# Editing a Nanobody Against Nucleoid-Associated Protein HKN46_06690

The target is the bacterial nucleoid-associated protein HKN46_06690, and the binder is a nanobody. Every structure and every binding outcome below is computed; none has been measured. Residues are numbered sequentially along each chain.

Target sequence: MGMRPQDMQRLMQQAQQMQAQLQSAQAELATQEFTGSAGGGVVTATVLGSGKVVSVSIDPSVIDPEDPEMLGDLVTAAVNAAIDNASSAAESQMGGLTDGLDLGGLLG

Starting nanobody, the first baseline: EVQLVESGGGLVQAGESLRLSCAASGSSFRFFEMGWYRQPPGKQREGVAAILGKTITIYAESVKGRFAISKANAKNTVYLQMNSLRPEDTAVYYCKVENRLGDYWGQGTQVTVSS

A model of the two together, with the target as the first chain:
């Protein structure tokens, strides 16, 4: 079944609005900070929504020259936790934006 | 896939002891943290004891001097010796382990201390 001209225009406007909203959401997320931690808080990492690592904070008590692998593991776990939090926030914000569009009315 | 096998819970009287164990498997990455959390009835989960790396131990103030954590590295197994148990130690005890990819939790084991 074909779409009416007014249905096509509505879809075009909704697509343009969605594109603008997604670009704005991505720009806001790219500068937001997200934190993660490991070892019960002895290492904390901060990342941006863009994926850049901003900082890593390390409690001196876990800096052990006889076990350097532990510090590497702790930093890795903290950064992964921060990245996971950023990914979860991005999924929630993007899901909310796509829910606001009425694409089903055009196909119906 | 990471698997945790917990054991050692039960019902005991105040002043008695229990020993919990937790064996972790299924990862090629070292578990740099192994430890125990507990959730008392109607309360939030709280940390009890943990070992970080080879020798660093951490205890909650409420259990210092009564509980002792240890591990068998060859078995990837952590133990919690709980001495001088009190009714307020009643909780579901959860094993937690952590590697570079994230943390992993056991199913929990009930510890009940009657007065």
């Amino acid at each position: 079944m074909g779409m009416r001209p007014q249905d096509m225009q509505r879809l075009m406007q909704q697509a343009q609005q969605m594109q603008a909203q997604l670009q704005s959401a991505q720009a806001e997320l790219a500068t937001q900070e997200f934190t993660g931690s490991a070892g019960g808080g002895v290492v904390t990492a901060t990342v941006l929504g863009s994926g850049k690592v901003v900082s890593v904070s390390i409690d001196p008590s876990v800096i052990d020259p006889e076990d350097p692998e532990m510090l590497g593991d702790l930093v890795t776990a903290a950064v992964n936790a921060a990245i996971d939090n950023a990914s979860s926030a991005a999924e929630s914000q993007m899901g909310g934006l796509t829910d606001g569009l009425d694409l089903g009315g055009l196909l119906g | 896939e990471v698997q945790l096998v917990e054991s050692g819970g039960g019902l005991v009287q105040a002043g008695e002891s229990l020993r919990l164990s937790c064996a972790a498997s299924g990862s090629s990455f070292r578990f740099f943290e192994m430890g125990w959390y507990r959730q008392p009835p109607g309360k939030q989960r709280e940390g009890v004891a943990a070992i970080l790396g080879k020798t660093i131990t951490i205890y909650a103030e409420s259990v210092k001097g009564r509980f002792a954590i240890s591990k068998a590295n060859a078995k990837n197994t952590v133990y919690l010796q709980m001495n001088s148990l009190r009714p307020e130690d009643t909780a579901v005890y959860y094993c937690k382990v952590e590697n570079r990819l994230g943390d992993y939790w056991g199913q929990g084991t009930q510890v009940t201390v009657s007065s």

## E33F with K54R

Does the variant carrying E33F and K54R lose or gain affinity relative to the baseline?

Result: It is predicted to gain affinity, and it becomes the new baseline. E33, in CDR1, has only marginal contact with the target's G39 and G40; F33 rests against G39. In CDR2, K54 hydrogen-bonds to the backbone of E66 and lies against D67, whereas R54 forms a salt bridge with D67. Aromatic surface against glycine and a positive charge beside an acid both plausibly help, but the edits come together, so neither can be credited alone.

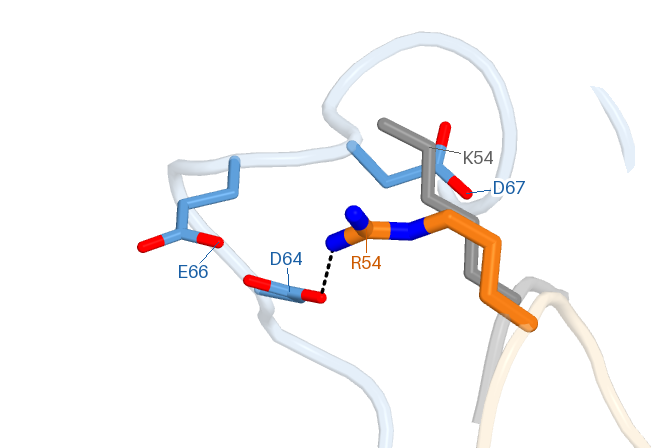
K54R in CDR2, with the old side chain in gray, the new one in orange, and target residues D64, E66 and D67 in blue. These views use one predicted model apiece and draw its polar contacts as dashes; a bond that most other predictions lack is treated as absent in the text.

## F32L

How does F32L rate as a modification to the binder's binding?

Result: Harmful, most likely; predicted binding is worse and the baseline stays. F32 sits in CDR1 against D73, L74 and A77 on a target helix. L32 still reaches D73 and L74 but no longer A77. Leucine is greasy too, but smaller and not aromatic, so the likely cost is lost contact surface.

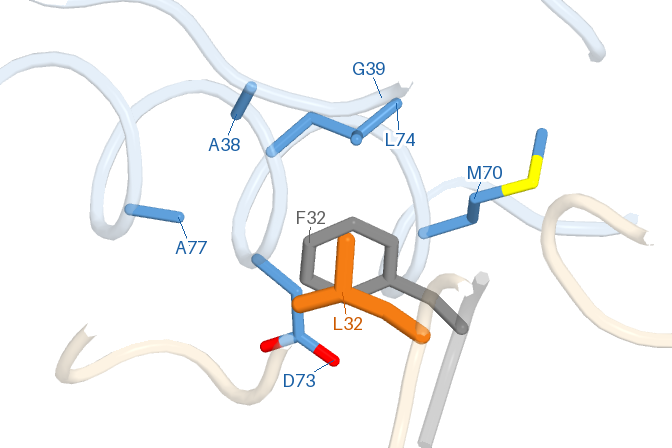
F32L in CDR1, shown with target residues A38, G39, M70, D73, L74 and A77.

## F32A with L52Y

Should the variant pairing F32A with L52Y be prioritized when choosing which binders to make?

Result: No particular reason; predicted binding is about the same, and the baseline stays. A32 keeps only L74 of the phenylalanine's contacts. In CDR2, L52 touches V42, while Y52 covers G39, V42, V62 and M70 and hydrogen-bonds to the backbone of G39. A loss at 32 may be offset by a gain at 52, though the pair cannot prove it.

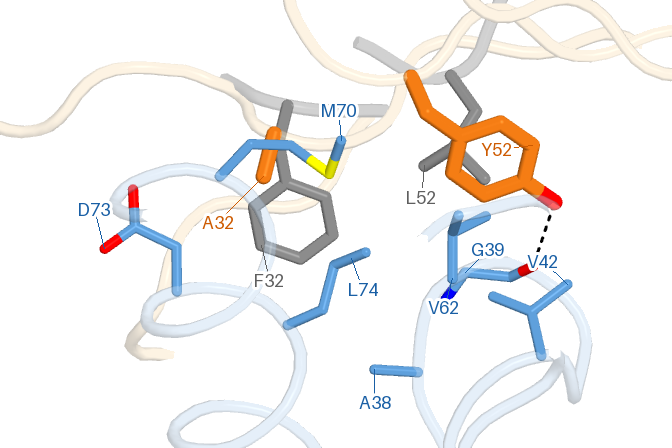
L52Y and F32A, shown with target residues A38, G39, V42, V62, M70, D73 and L74.

## F33W with R54K

How does the variant with F33W and R54K compare with the baseline in affinity for the target?

Result: It is expected to fall far short, so the baseline stays. F33 had rested on G39 and R54 had paired with D67, but the model no longer settles on a trustworthy binding arrangement, so the new contacts cannot be read. Lysine keeps the positive charge at 54, and the larger tryptophan may fit poorly at 33. The pair leaves the cause open.

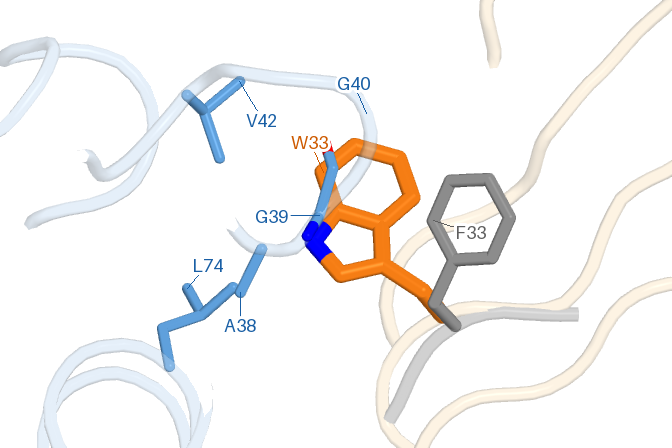
F33W laid onto the earlier design's pose, with target residues A38, G39, G40, V42 and L74.

## L52A with E98Q

Would L52A together with E98Q lose or gain affinity relative to the baseline?

Result: It is predicted to lose a great deal, and the baseline stays. L52 touches V42, and E98, in CDR3, hydrogen-bonds to the backbone of G39. With both changed, no reliable placement on the target emerges. Alanine offers less greasy surface to V42, and glutamine is polar but uncharged. Either edit, or both, could be responsible.

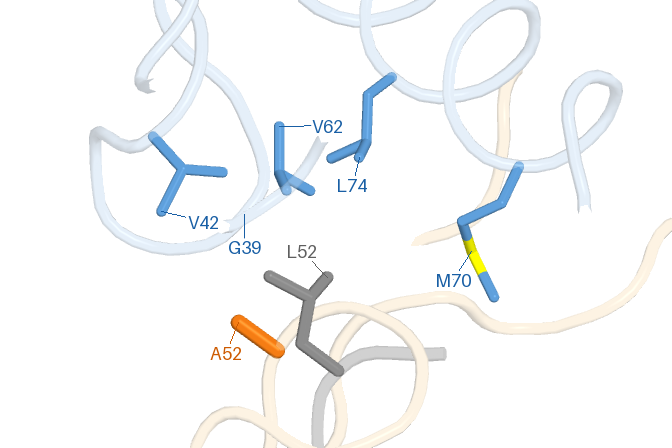
L52A in CDR2, shown with target residues G39, V42, V62, M70 and L74.

## E98A with N99D

How do E98A and N99D rate, taken together, as a modification to binding?

Result: Harmful, most likely, and by a large margin; the baseline stays. E98 again supplies the hydrogen bond to the backbone of G39, while its CDR3 neighbor N99 only grazes A77. The variant's predicted complex is too uncertain to interpret. Alanine's side chain cannot make E98's hydrogen bond, a plausible reason for the drop, but N99D adds a negative charge and may contribute.

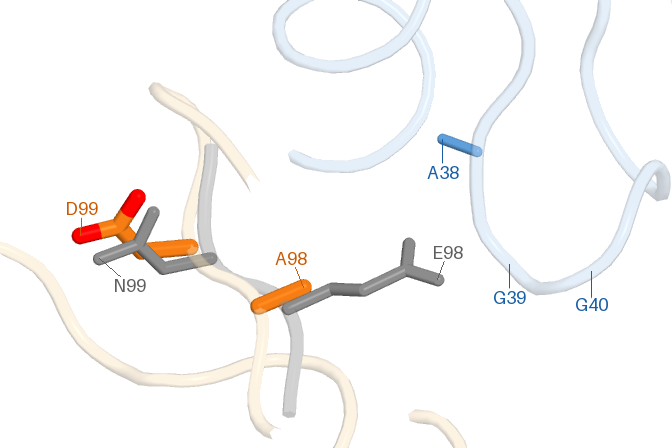
E98A and N99D in CDR3, shown with target residues A38, G39 and G40.

## R30Y with E98Y

Should a variant with both R30Y and E98Y be prioritized?

Result: No, deprioritize it; predicted binding falls sharply, and the baseline stays. R30, in CDR1, forms salt bridges with D67 and D73 and lies along M70, while E98 bonds to the backbone of G39. After the edits, the modelled interface is not dependable. Tyrosine has no positive charge to offer the two aspartates, one likely cost, but the double edit hides each residue's share.

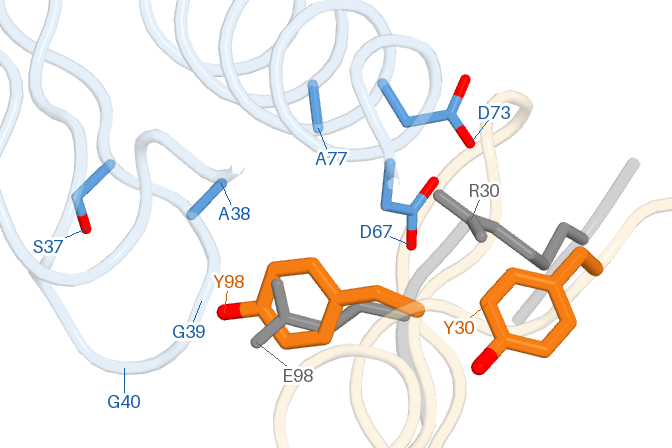
R30Y and E98Y laid onto the earlier design's pose, with target residues S37, A38, G39, G40, D67, D73 and A77.

## F33K with R100N

How does the variant with F33K and R100N compare with the baseline?

Result: It is predicted to fall far short, and the baseline stays. F33 covers G39. R100, in CDR3, forms a salt bridge with D73, touches T76, and uses its backbone to hydrogen-bond with A77 and N80. With both replaced, the model gives no convincing account of how the binder docks. Lysine lacks the phenylalanine's aromatic surface, which may matter, but R100N's share is unknown.

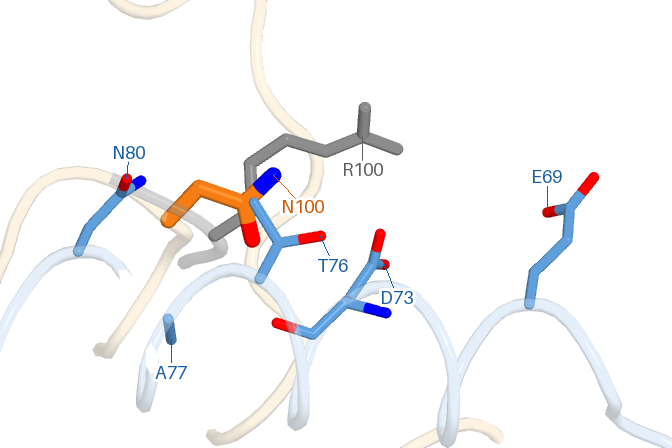
R100N in CDR3, shown with target residues E69, D73, T76, A77 and N80.

## R100V

Does R100V, made alone, lose or gain affinity relative to the baseline?

Result: Neither; predicted binding is about the same, and the baseline stays. V100 gives up the salt bridge with D73 and the backbone bond with A77, but still touches D73 and T76 and keeps its backbone bond to N80. Nearby, R30 shifts from M70 to E69, and R54 gains a bond to the backbone of E66. These new contacts may compensate for the lost charge.

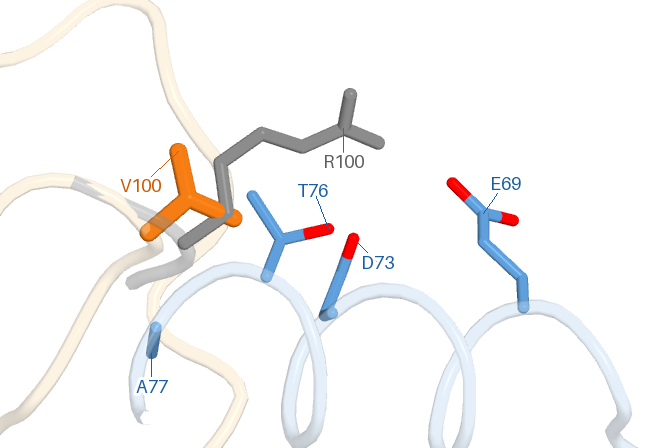
R100V in CDR3, shown with target residues E69, D73, T76 and A77.

## F33W with G53K

How do F33W and G53K rate together as a modification to binding?

Result: Harmful, most likely; predicted binding is worse and the baseline stays. Yet the contacts look richer. W33 reaches G40 as well as G39, and K53, replacing a CDR2 glycine that only brushes M70, lies on M70 and forms a salt bridge with D64. The contacts do not explain the decline, and the pair does not show which edit causes it.

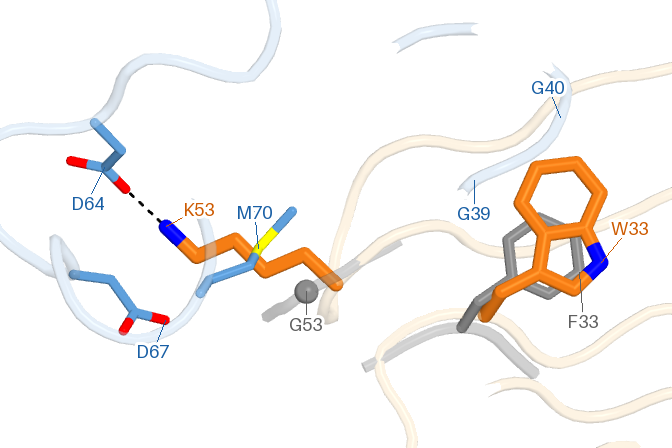
F33W and G53K, shown with target residues G39, G40, D64, D67 and M70.

## I58K

Should I58K be prioritized when choosing which binders to make?

Result: Yes, prioritize it; predicted binding rises, and this becomes the new baseline. I58, late in CDR2, has no steady contact with the target, and K58 makes only light contact with V42. Since this is a single edit, the gain belongs to it. A positive charge may suit the acidic residues in this part of the target, though the modest contact does not establish that.

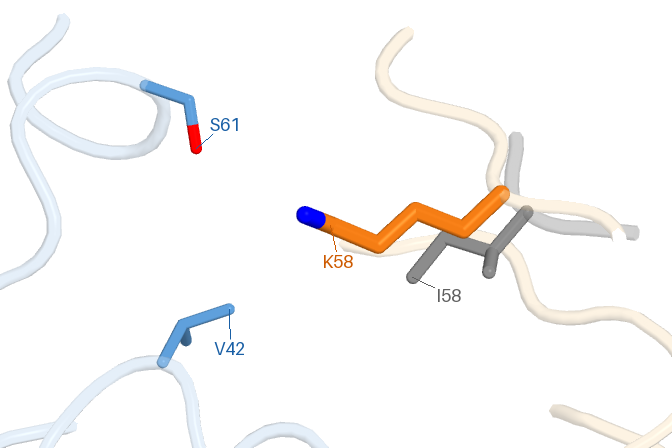
I58K in CDR2, shown with target residues V42 and S61.

## R100V on the K58 baseline

With K58 in place, how does the R100V variant compare with the baseline?

Result: It is predicted to match the baseline closely, so the baseline stays. R100 now has salt bridges with both E69 and D73, and valine loses them along with the backbone bond to A77. Contacts with D73 and T76 remain, as does the backbone bond to N80. Elsewhere, L52 trades V62 for G39, and K58 gains a hydrogen bond to S61, which may help balance the loss.

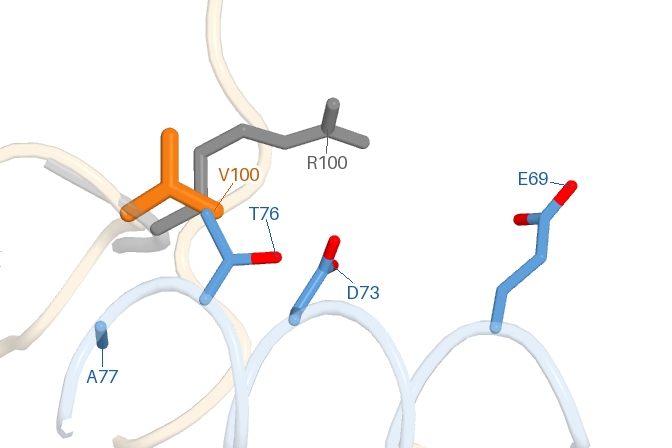
R100V on the K58 baseline, shown with target residues E69, D73, T76 and A77.

## F32K with G53Q

Does combining F32K with G53Q lose or gain affinity relative to the baseline?

Result: It is predicted to lose affinity heavily, and the baseline stays. F32 lies against D73, L74 and A77, while G53 has slight contact with M70. The altered binder has no well-defined predicted pose. Lysine could be drawn to D73, but it is a poor substitute for aromatic surface beside L74 and A77. G53Q may also contribute.

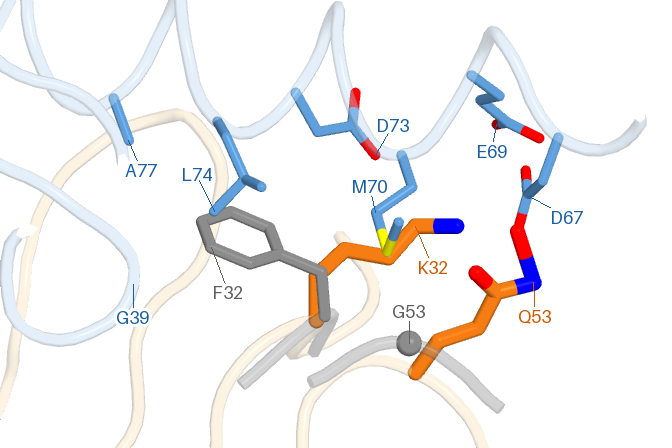
F32K and G53Q, shown with target residues G39, D67, E69, M70, D73, L74 and A77.

## L52Y with D103G

How do L52Y and D103G rate as a joint modification to binding?

Result: Beneficial, most likely; predicted binding improves, and this becomes the new baseline. L52 touches V42 and V62. Y52 keeps both, adds G39 and M70, and hydrogen-bonds to the backbone of G39. Residue 103, in CDR3, has no steady target contact before or after. K58 also settles against V42 and bonds to S61. Tyrosine's mix of aromatic surface and polar hydroxyl is the likelier source of the gain, but D103G is not tested separately.

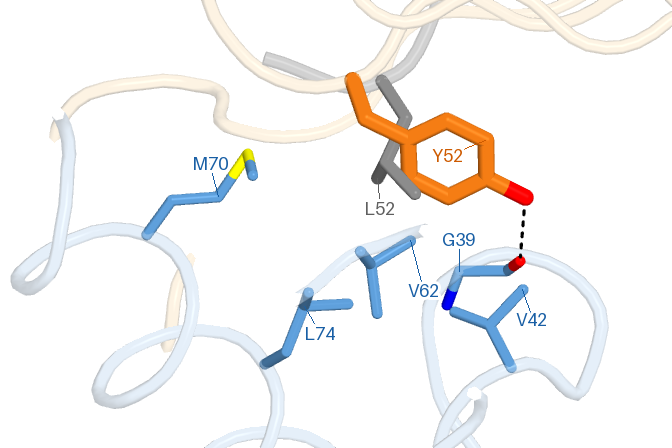
L52Y in CDR2, shown with target residues G39, V42, V62, M70 and L74.

## G53L

Should G53L be prioritized?

Result: No, deprioritize it; predicted binding falls sharply, and the baseline stays. L53 lies more firmly on M70 than the glycine did, but R30 leaves M70 for E69, and R100 loses its salt bridge with E69. F33 reaches G40 and R54 pairs with D64, so some contacts are gained. Leucine's bulk may disturb its neighbors, though the contacts alone do not account for so large a drop.

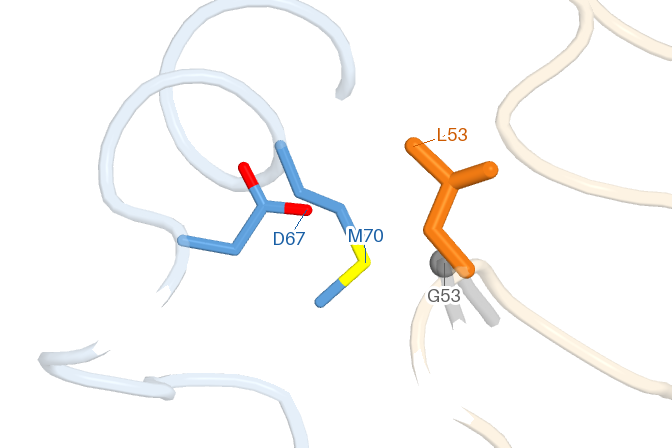
G53L in CDR2, shown with target residues D67 and M70.

## R100V on the Y52 and G103 baseline

With Y52 and G103 also present, how does the R100V variant compare with the baseline?

Result: It is again expected to match closely, and the baseline stays. The salt bridges with E69 and D73 disappear, as does the backbone bond with A77, while D73, T76 and the backbone bond to N80 are retained. I56, in CDR2, gains contact with D64. The remaining contacts seem sufficient to hold predicted binding steady.

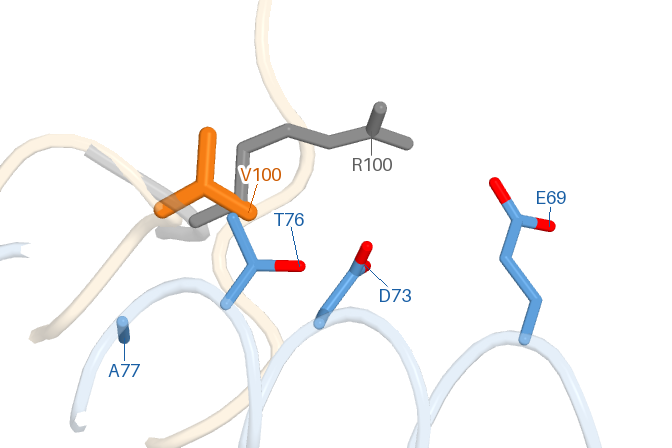
R100V on the Y52 and G103 baseline, shown with target residues E69, D73, T76 and A77.

## F32A with R100V

Does adding F32A to R100V lose or gain affinity relative to the baseline?

Result: It is predicted to lose affinity by a large margin, and the baseline stays. The model cannot place this variant with confidence. R100V alone is neutral on this same baseline, so the loss depends on F32A, either by itself or in combination with V100. Alanine removes most of the greasy surface that F32 offers L74 and A77, a likely reason.

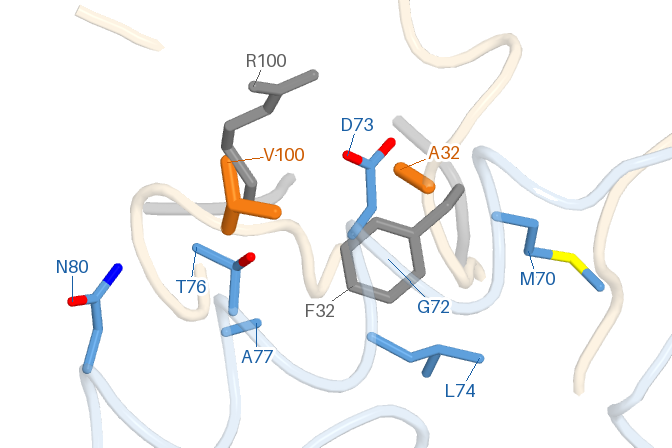
R100V and F32A laid onto the earlier design's pose, with target residues M70, G72, D73, L74, T76, A77 and N80.

## F33M with R100D

How do F33M and R100D rate together as a modification to binding?

Result: Harmful, most likely, and severely so; the baseline stays. M33 still rests on G39, but D100 has no steady contact with the target, and E98 loses its contact with A38. Placing a negative charge near E69 and D73 likely causes repulsion, although F33M could add to the damage.

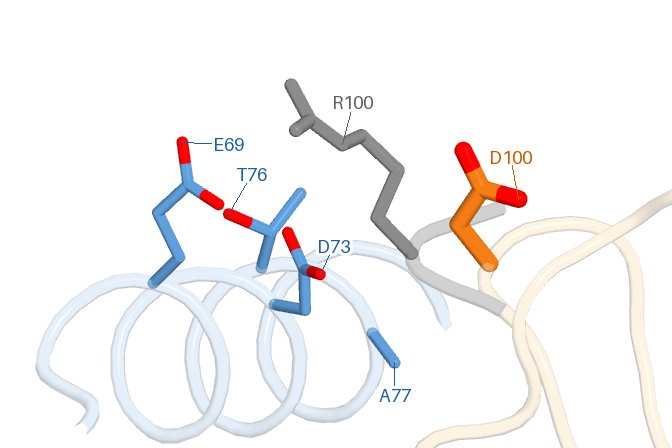
R100D in CDR3, shown with target residues E69, D73, T76 and A77.

## The final design

The best design is the last baseline, which carries E33F, L52Y, K54R, I58K and D103G. It is predicted to bind far better than the start, though confidence in its modelled interface is only moderate.

Final nanobody sequence: EVQLVESGGGLVQAGESLRLSCAASGSSFRFFFMGWYRQPPGKQREGVAAIYGRTITKYAESVKGRFAISKANAKNTVYLQMNSLRPEDTAVYYCKVENRLGGYWGQGTQVTVSS

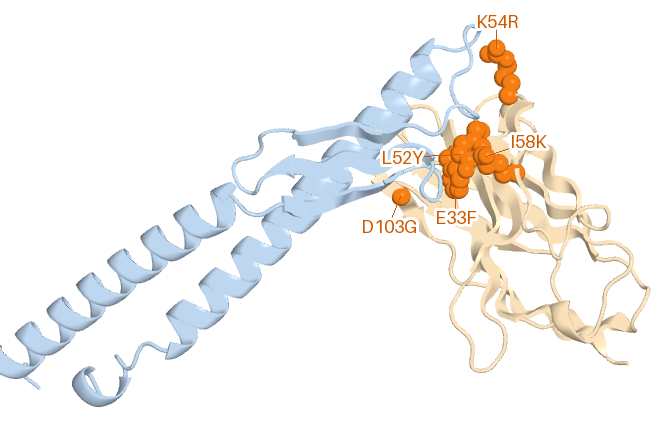
The whole final complex, with the target in pale blue, the binder in pale orange, and the side chains that differ from the start as orange spheres.

## What this target wants from a binder

The predictions favor an aromatic side chain at position 32, against the helix residues D73, L74 and A77. Leucine alone is worse there, and alanine is tolerated only alongside L52Y. Phenylalanine is also the best choice seen at 33, beside G39, though its alternatives were all tested in pairs.

At 52, tyrosine is favored for reaching G39, V42, V62 and M70 together, with the caveat that its gain arrived with D103G. Lysine at 58 has the clearest individual support.

The target's acidic patch, including D67, E69 and D73, suits positive charge from R30 and R100. R100 is not essential, since valine is neutral three times, but an acid there looks risky. Arginine at 54 arrived with a gain, yet it is not among the final model's main contacts, so its value is less certain.

Keep E98, whose side chain bonds to the backbone of G39; every variant that replaces it fares far worse, always with a second edit present. Keep G53 small, since leucine alone is strongly unfavorable. Above all, avoid trading the aromatic surface at 32 for a small or charged side chain without compensation elsewhere.